Side-chain replacements in a nanobody modelled against an ANTAR domain-containing protein

The starting design is a 124-residue nanobody (VHH), modelled against mainly helical segments of an ANTAR domain-containing protein from Aneurinibacillus danicus. Nothing here is measured: every structure and every effect on binding is a prediction.

Target: MDMTKEIHQLKIRLKERKVIDKAKEILAELKNISLAEAYQMLRLKAMSDRQSIETVSRSIVTAYDLIQIEKGKSKNHS

Starting design: QVQLVESGGGLVQAGGSLTLSCVASGRTESIEAYGWFRQAPGKEREFVAAIIVAMDAGNYADSVKGRFTISRDDAKNTVYLQMNSLKPEETAVYYCAAYELEPDGGGLRPEDYWGQGTQVTVSS

Co-folded model of the target and the binder:
Amino acid sequence: MDMTKEIHQLKIRLKERKVIDKAKEILAELKNISLAEAYQMLRLKAMSDRQSIETVSRSIVTAYDLIQIEKGKSKNHS
Amino acid sequence: QVQLVESGGGLVQAGGSLTLSCVASGRTESIEAYGWFRQAPGKEREFVAAIIVAMDAGNYADSVKGRFTISRDDAKNTVYLQMNSLKPEETAVYYCAAYELEPDGGGLRPEDYWGQGTQVTVSS
């Protein structure tokens, strides 16, 4: 029995779920929509681009995180 | 690889409106986000707004939220900043920036692409 492989697969699924959840939250905030509507937008974008929801979600999260870094730099302003 | 050219700056009275444009050219398909920044004399550059290309999702500094709108026309490779209810303290040079993902799908993208800026002057 390979308990180490099962734990590894569970960790992978948790990571994928976390990035999708973060992308939903970002879209809901930026577009002022529900989490359910945000998930539907992610799903439709993934289908249109022939990509996984995880891939679309990573793109959104990466762009958002860079924008937040830039916003943090600007908060030094009086 | 990517060139950004801002336009639309000028003189406007307080309470007025102005639309800035940023035309992107070159290898633009890898751009994940565009941003607008501004720098007033004697101050550090500050973030104004950004748009996430994948979903055309705008993000704003608190000081401009509700008055400024960022948008994009993909066919023209152009990013717009609509500025309404302008205040004298918003007098600055406004810069367009672009953020790209590395070709291998790597991590952080450098801020390699900036325009030369366009002056906005808001008189009281």

Numbering is sequential along each chain and follows no antibody scheme. The binder's CDR2, through Ile52, Met55, Ala57 and Asn59, covers a largely nonpolar target surface that includes Leu27, Leu30, Ile60, Ala63 and Ile67. Its framework residues Phe37 and Phe47 and CDR3 residues Tyr99 and Leu108 lie along the target helix from Leu66 to Lys71. Each variant is made from and compared with the baseline, the best design up to that point.

1. Leucine in place of Asn59 in CDR2 is predicted to be neutral, and the baseline stands. Asparagine touches the target's Leu30 and Ile67 and hydrogen-bonds to its Lys71. Leucine gives up that bond but adds contact with target Tyr64, so the polar loss and nonpolar gain may cancel.

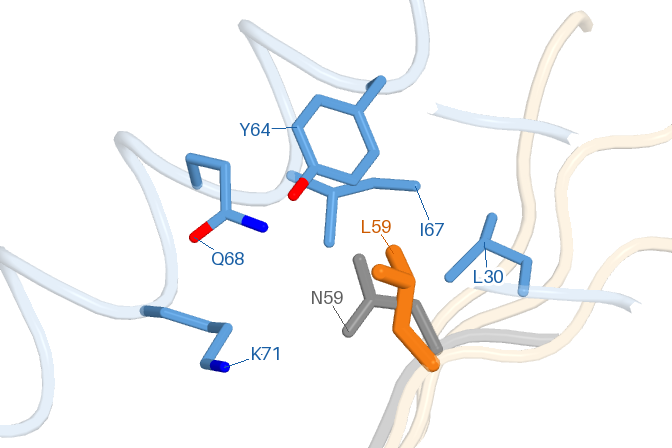
Leucine in place of Asn59 near target Leu30, Tyr64, Ile67 and Lys71, with the old side chain gray, the new one orange and target residues blue. The close-ups each come from a single predicted structure, whose polar contacts are dashed; the discussion ignores those that don't recur across predictions.

2. Threonine in place of Gly58 in CDR2 is predicted to impair binding. Either residue only grazes target Leu30. Binder Arg45 gains a salt bridge to target Glu70, but binder Asp112 also nears that like charge, while binder Asn59 loses target Ile67 and binder Tyr60 loses its backbone hydrogen bond to target Lys71. Glycine may permit a loop conformation that threonine strains.

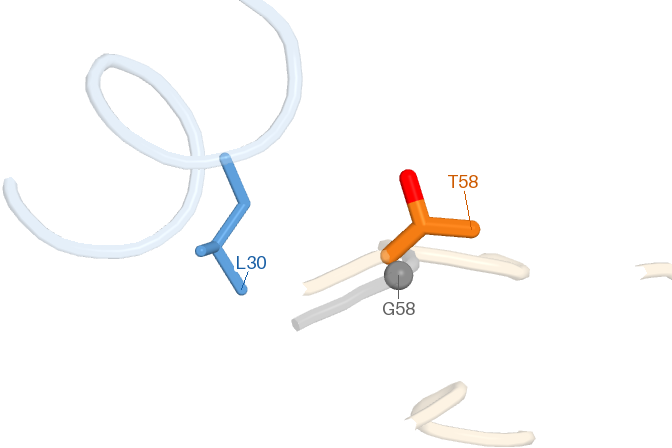
Threonine in place of Gly58, with target Leu30.

3. Isoleucine in place of Ala50 in CDR2 is strongly disfavored by the calculation. Alanine rests against target Ile67, whereas the variant cannot be placed reliably on the target. The gap probably fits a methyl group and little more.

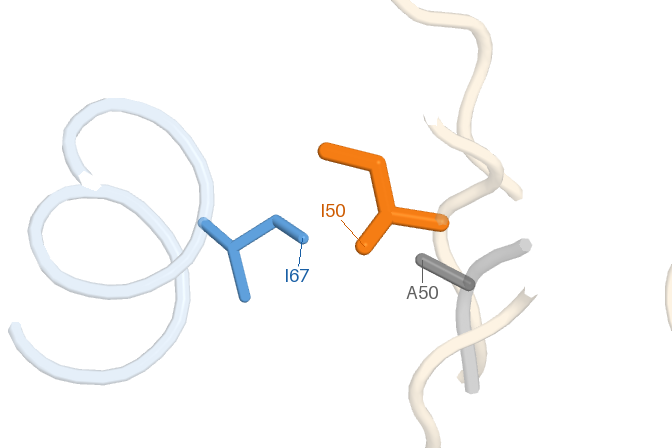
Isoleucine in place of Ala50, with target Ile67.

4. Leucine in place of Ala33, with aspartate in place of both Ile52 and Tyr99, is predicted to be highly deleterious. No dependable binding geometry emerges. In the baseline, Ala33 skims target Ala63 and Ile67, Ile52 sits among target Ile60, Ala63, Tyr64 and Ile67, and Tyr99 meets target Leu66 and Glu70. Burying carboxylates there is plausibly costly, although the replacements cannot be judged separately.

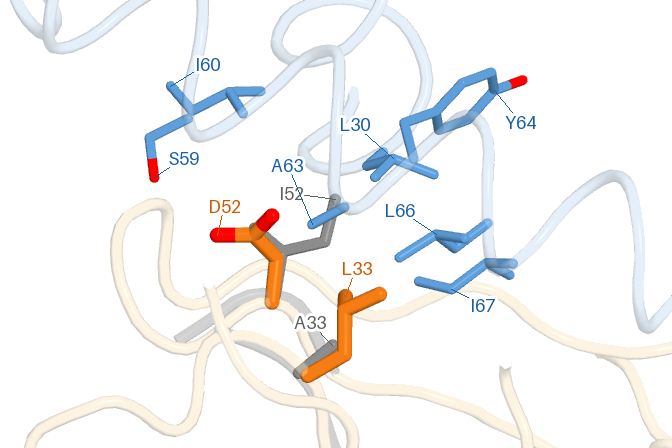
Aspartate in place of Ile52 and leucine in place of Ala33, laid onto the earlier design's pose near target Ile60, Ala63, Tyr64 and Ile67.

5. Glycine in place of Met55, aspartate in place of Tyr99 and valine in place of Arg109 are together expected to reduce affinity sharply. The modelled placement becomes uncertain. Glycine removes a side chain that reaches target Leu27, Met41, Lys45 and Ile60, and aspartate would put negative charge near target Glu70. Arg109 has no consistent target contact, making the other two replacements the likelier causes.

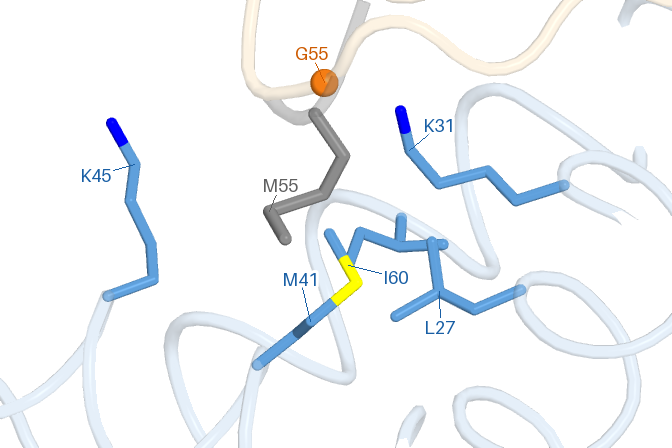
Glycine in place of Met55, laid onto the earlier design's pose near target Leu27, Met41, Lys45 and Ile60.

6. The calculation disfavors glutamine in place of Ala54, isoleucine in place of Gly58 and tyrosine in place of Glu111. Glutamine makes firmer contact with target Ile60, and tyrosine removes a like charge near target Glu70 without finding a stable partner. Isoleucine scarcely reaches target Leu30. As in variant 2, binder Arg45 pairs with target Glu70 and binder Tyr60 loses its bond to target Lys71, which suggests a shared effect of replacing Gly58.

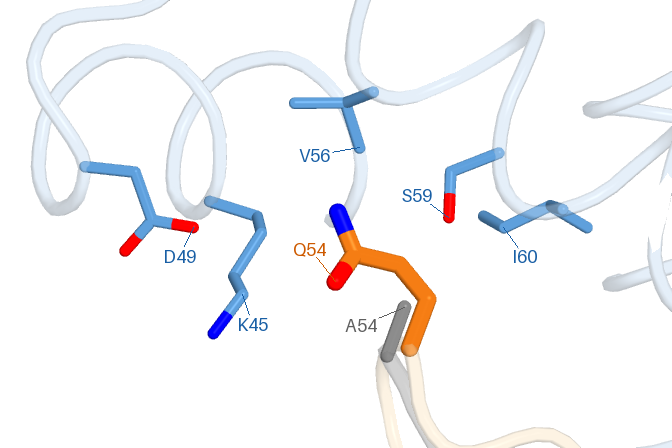
Glutamine in place of Ala54, with target Lys45, Ser59 and Ile60.

7. Leucine in place of Ala57 in CDR2 is predicted to improve binding, and this variant becomes the baseline. Alanine reaches only target Leu30, while leucine also meets Leu27, Lys31 and Ile60, apparently filling vacant nonpolar space. The binder's backbone bonding shifts too: Met55 releases target Lys31, and Ala54 bonds to target Lys45.

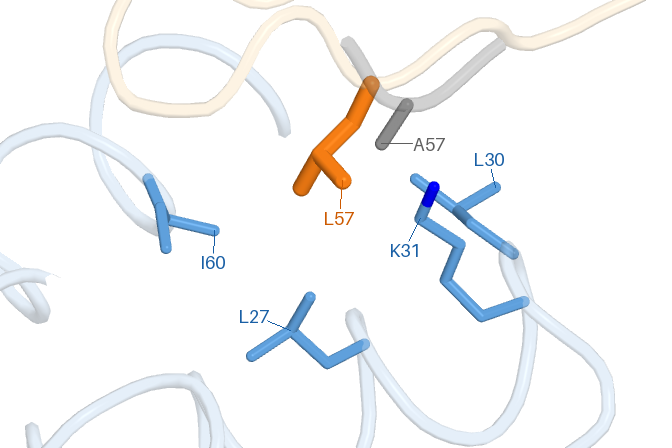
Leucine in place of Ala57, with target Leu27, Leu30, Lys31 and Ile60.

8. Asparagine in place of Leu57 is predicted to impair binding severely. Leucine's contacts with target Leu27, Leu30, Lys31 and Ile60 give way to a complex with no trustworthy arrangement. Since the two side chains are of similar size and even alanine supports a defined interface, the polar amide is the probable liability.

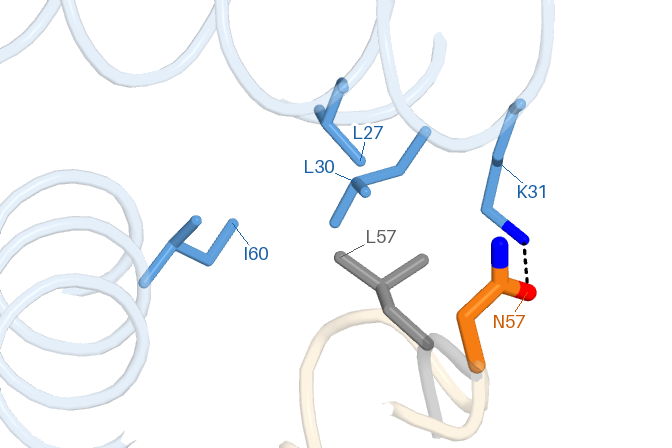
Asparagine in place of Leu57, with target Leu27, Leu30, Lys31 and Ile60.

9. Leucine in place of Ile52, phenylalanine in place of Gly58 and tyrosine in place of Asn59 are jointly predicted to be very deleterious. Where asparagine now makes only glancing contacts, tyrosine lies against target Leu30, Ile67 and Lys71 and hydrogen-bonds to Gln68 and Lys71. However, leucine loses target Ile60 and Ile67, phenylalanine hardly engages the target, and binder Glu44 leaves target His77. The added hydrogen bonds seem unable to offset the other changes.

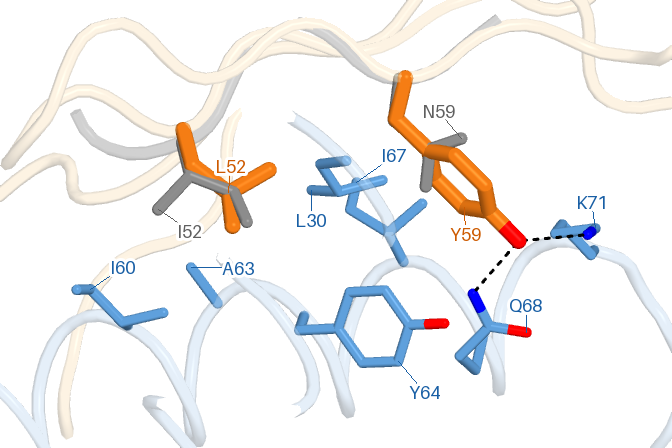
Leucine in place of Ile52 and tyrosine in place of Asn59, with target Ile60, Ile67, Gln68 and Lys71.

10. Aspartate in place of Ala54 and glycine in place of Met55 are expected to reduce affinity greatly. The variant has no well-defined position on the target. Glycine again forfeits methionine's broad contacts, and aspartate introduces charge where alanine touches target Ile60, with target Asp49 nearby. Either could be responsible.

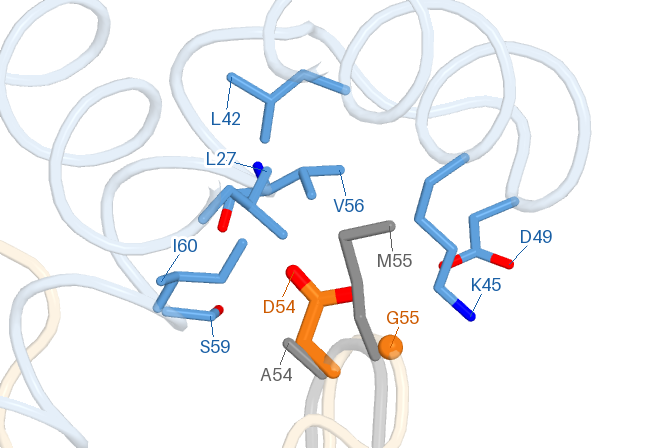
Glycine in place of Met55 and aspartate in place of Ala54, laid onto the earlier design's pose near target Leu27, Lys45, Asp49 and Ile60.

11. Isoleucine in place of Met55 is disfavored by the calculation. It keeps target Leu27 and Ile60 but misses Met41 and Lys45, and binder Leu57 loses target Leu27. This site appears to need methionine's length and flexibility as well as its nonpolar character.

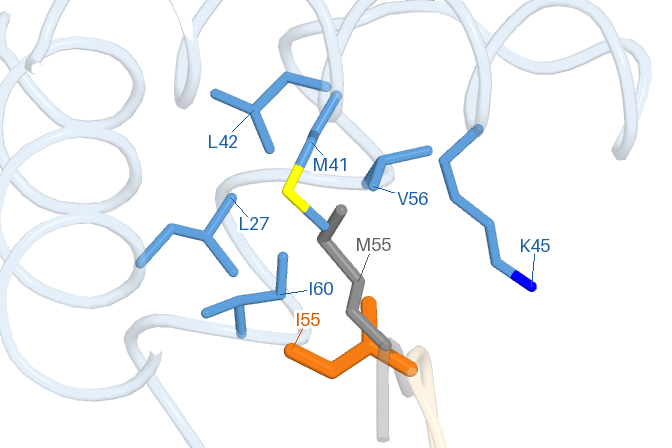
Isoleucine in place of Met55, with target Leu27, Met41, Lys45 and Ile60.

12. Tyrosine in place of Glu32 in CDR1, combined with threonine in place of Gly58, is predicted to impair binding. Tyrosine settles against target Ser59, which glutamate only brushes in this baseline, while threonine stays marginal to target Leu30. Binder Ile52 and Met55 both lose target Ile60, and binder Ala54 loses its bond to target Lys45. Threonine is disfavored alone, so tyrosine's own effect is unresolved.

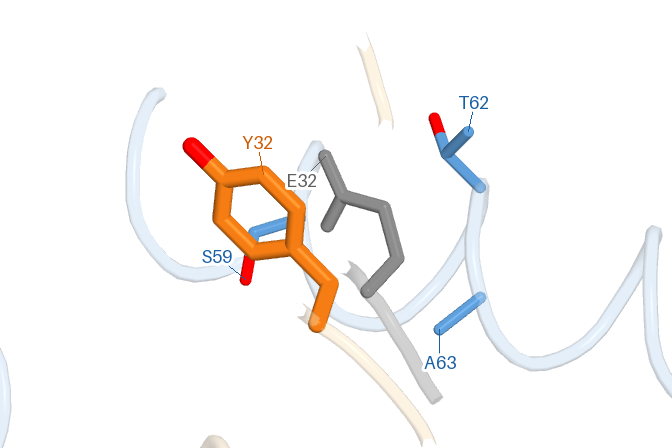
Tyrosine in place of Glu32, with target Ser59, Thr62 and Ala63.

13. Valine in place of Ala54 and tyrosine in place of Leu101 are together expected to enhance affinity, and both enter the baseline. Valine touches target Ser59 as well as Ile60, and tyrosine extends the CDR3 contact from target Thr62 to Leu66. Binder Glu32 gains a hydrogen bond to target Thr62, although binder Ile52 and Pro110 lose target Ile60 and Leu66, respectively. Better coverage of the helix may explain the gain, but neither replacement is isolated.

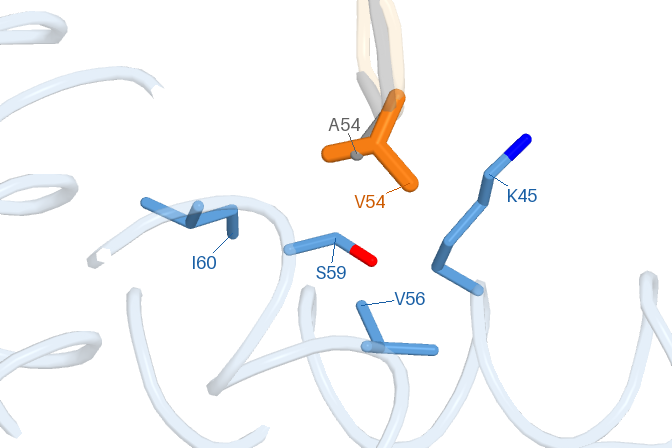
Valine in place of Ala54, with target Lys45, Val56, Ser59 and Ile60.

14. Phenylalanine in place of Tyr99 in CDR3 is predicted to be beneficial and is carried forward. Both rings contact target Leu66 and Glu70, and binder Trp114 now also meets target Glu70. The hydroxyl has no apparent hydrogen-bond partner on the target, so removing it may allow a closer fit.

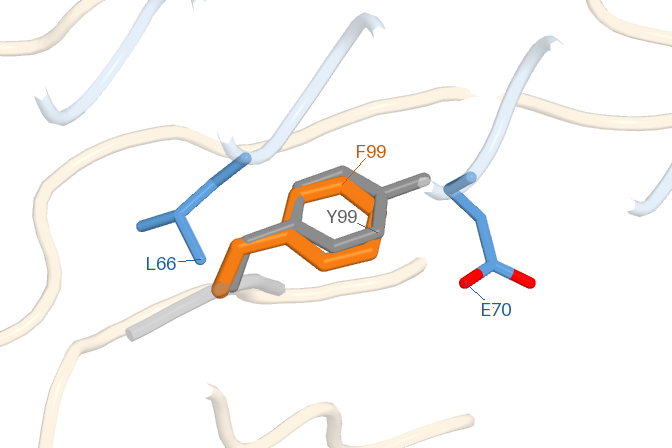
Phenylalanine in place of Tyr99, with target Leu66 and Glu70.

15. The calculation strongly disfavors phenylalanine in place of Ile52, glutamate in place of Val54 and leucine in place of Phe99. It yields no credible docked arrangement. A ring may crowd the space isoleucine fills against target Ala63, Tyr64 and Ile67, and glutamate would bring charge toward target Ile60 and Asp49. Leucine's share, at the contact with target Leu66 and Glu70, cannot be separated.

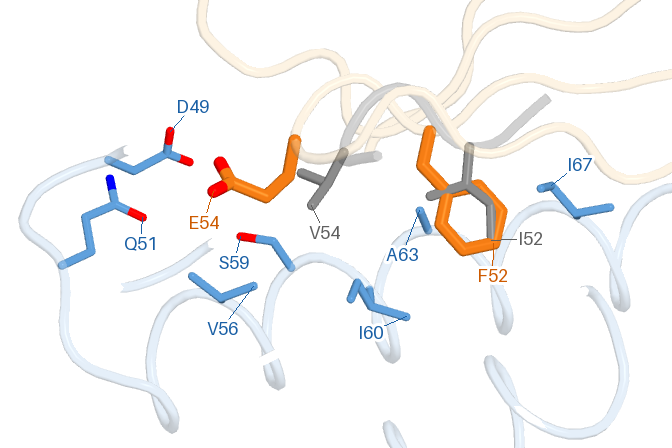
Phenylalanine in place of Ile52 and glutamate in place of Val54, with target Asp49, Ile60, Ala63 and Ile67.

16. Leucine in place of Glu32, proline in place of Asn59 and leucine in place of Phe99 are predicted to improve binding, and all three join the baseline. Leu32 exchanges glutamate's hydrogen bonds to target Thr62 and Ala63 for nonpolar contact across Thr62, Ala63 and Leu66. Pro59 and Leu99 each add target Ile67, which binder Ile52 loses. Target Ile60 regains binder Ile52 and Met55 but loses binder Leu57. The gain plausibly reflects a more nonpolar interface overall, and it suggests that Leu99 alone does not account for variant 15.

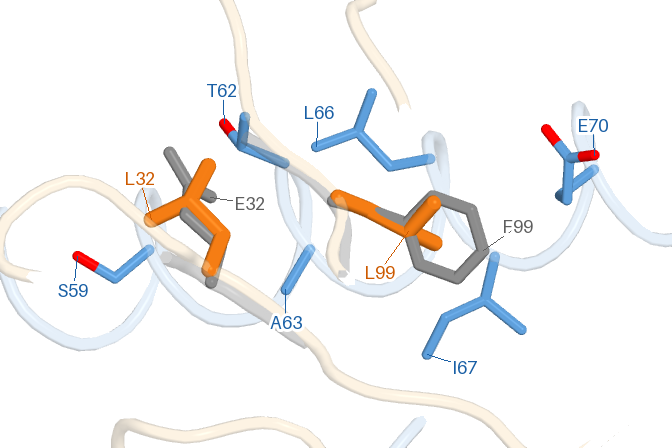
Leucine in place of both Glu32 and Phe99, with target Thr62, Ala63, Leu66, Ile67 and Glu70.

17. Glutamate in place of Tyr101 is predicted to be neutral, so tyrosine stays. Glutamate keeps target Thr62 and loses Leu66. Meanwhile binder Leu108 reaches target Asp65 and binder Asp112 forms a salt bridge with target Lys73, which may compensate.

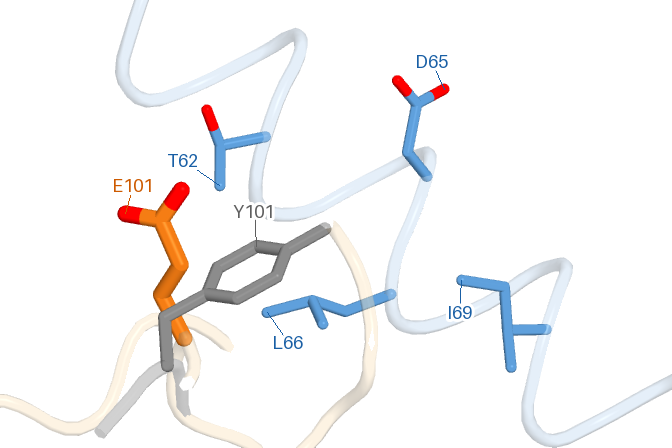
Glutamate in place of Tyr101, with target Thr62, Asp65 and Leu66.

18. Leucine in place of Ile52 with valine in place of Gly58 is expected to reduce affinity. Leucine again retains target Ala63 and Tyr64 but not Ile60, and valine adds no substantial contact. Binder Leu57 recovers target Ile60 as binder Met55 loses it, binder Leu32 loses target Thr62, and a backbone bond from binder Val54 to target Lys45 disappears. Either replacement could be unsettling CDR2.

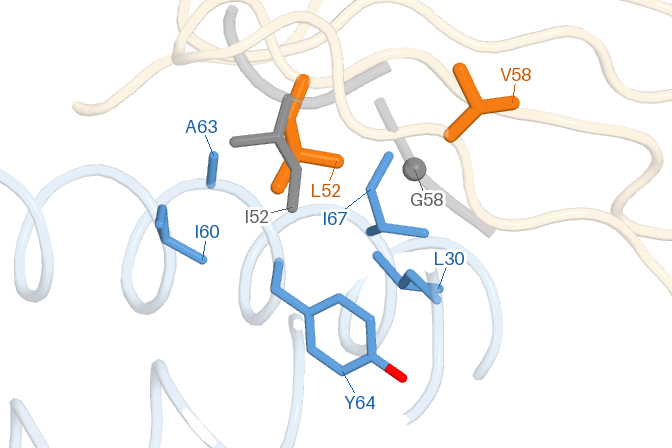
Leucine in place of Ile52 and valine in place of Gly58, with target Leu30, Ile60, Ala63 and Tyr64.

The best design overall is variant 16, which differs from the start by Leu32, Val54, Leu57, Pro59, Leu99 and Tyr101. It is predicted to bind far better than the starting design, and its interface is modelled with confidence.

Final design: QVQLVESGGGLVQAGGSLTLSCVASGRTESILAYGWFRQAPGKEREFVAAIIVVMDLGPYADSVKGRFTISRDDAKNTVYLQMNSLKPEETAVYYCAALEYEPDGGGLRPEDYWGQGTQVTVSS

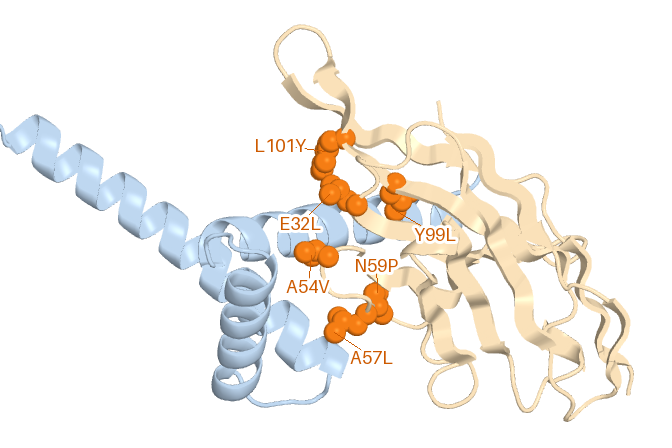
The final complex, with the target pale blue, the binder pale orange and side chains that differ from the start as orange spheres.

For this target, the predictions favor closely fitted nonpolar side chains, especially in CDR2. The binder's long, flexible Met55 spans target Leu27, Met41, Lys45 and Ile60, and its Leu57 covers target Leu27, Leu30 and Lys31. Binder Ile52 fits against target Ile60, Ala63 and Tyr64, and binder position 50 is best left small beside target Ile67. Binder position 99 favors a nonpolar side chain against target Leu66 and Glu70, flanked by the unchanged framework residues Phe37, Phe47 and Trp114. The binder's Leu32, Val54 and Pro59 suit the same pattern, though their support comes only from combinations. Its position 101 accepts tyrosine or glutamate, and the hydrogen bond from its position 59 appears dispensable.

The predictions disfavor extra bulk at binder position 50, a polar amide at 57 and a shorter side chain at 55. Every variant that replaces Ile52 or places an acidic residue at 54 or 99 also fares worse, though always alongside other replacements. Finally, they favor keeping the binder's Gly58, which makes almost no target contact but may let CDR2 hold its shape.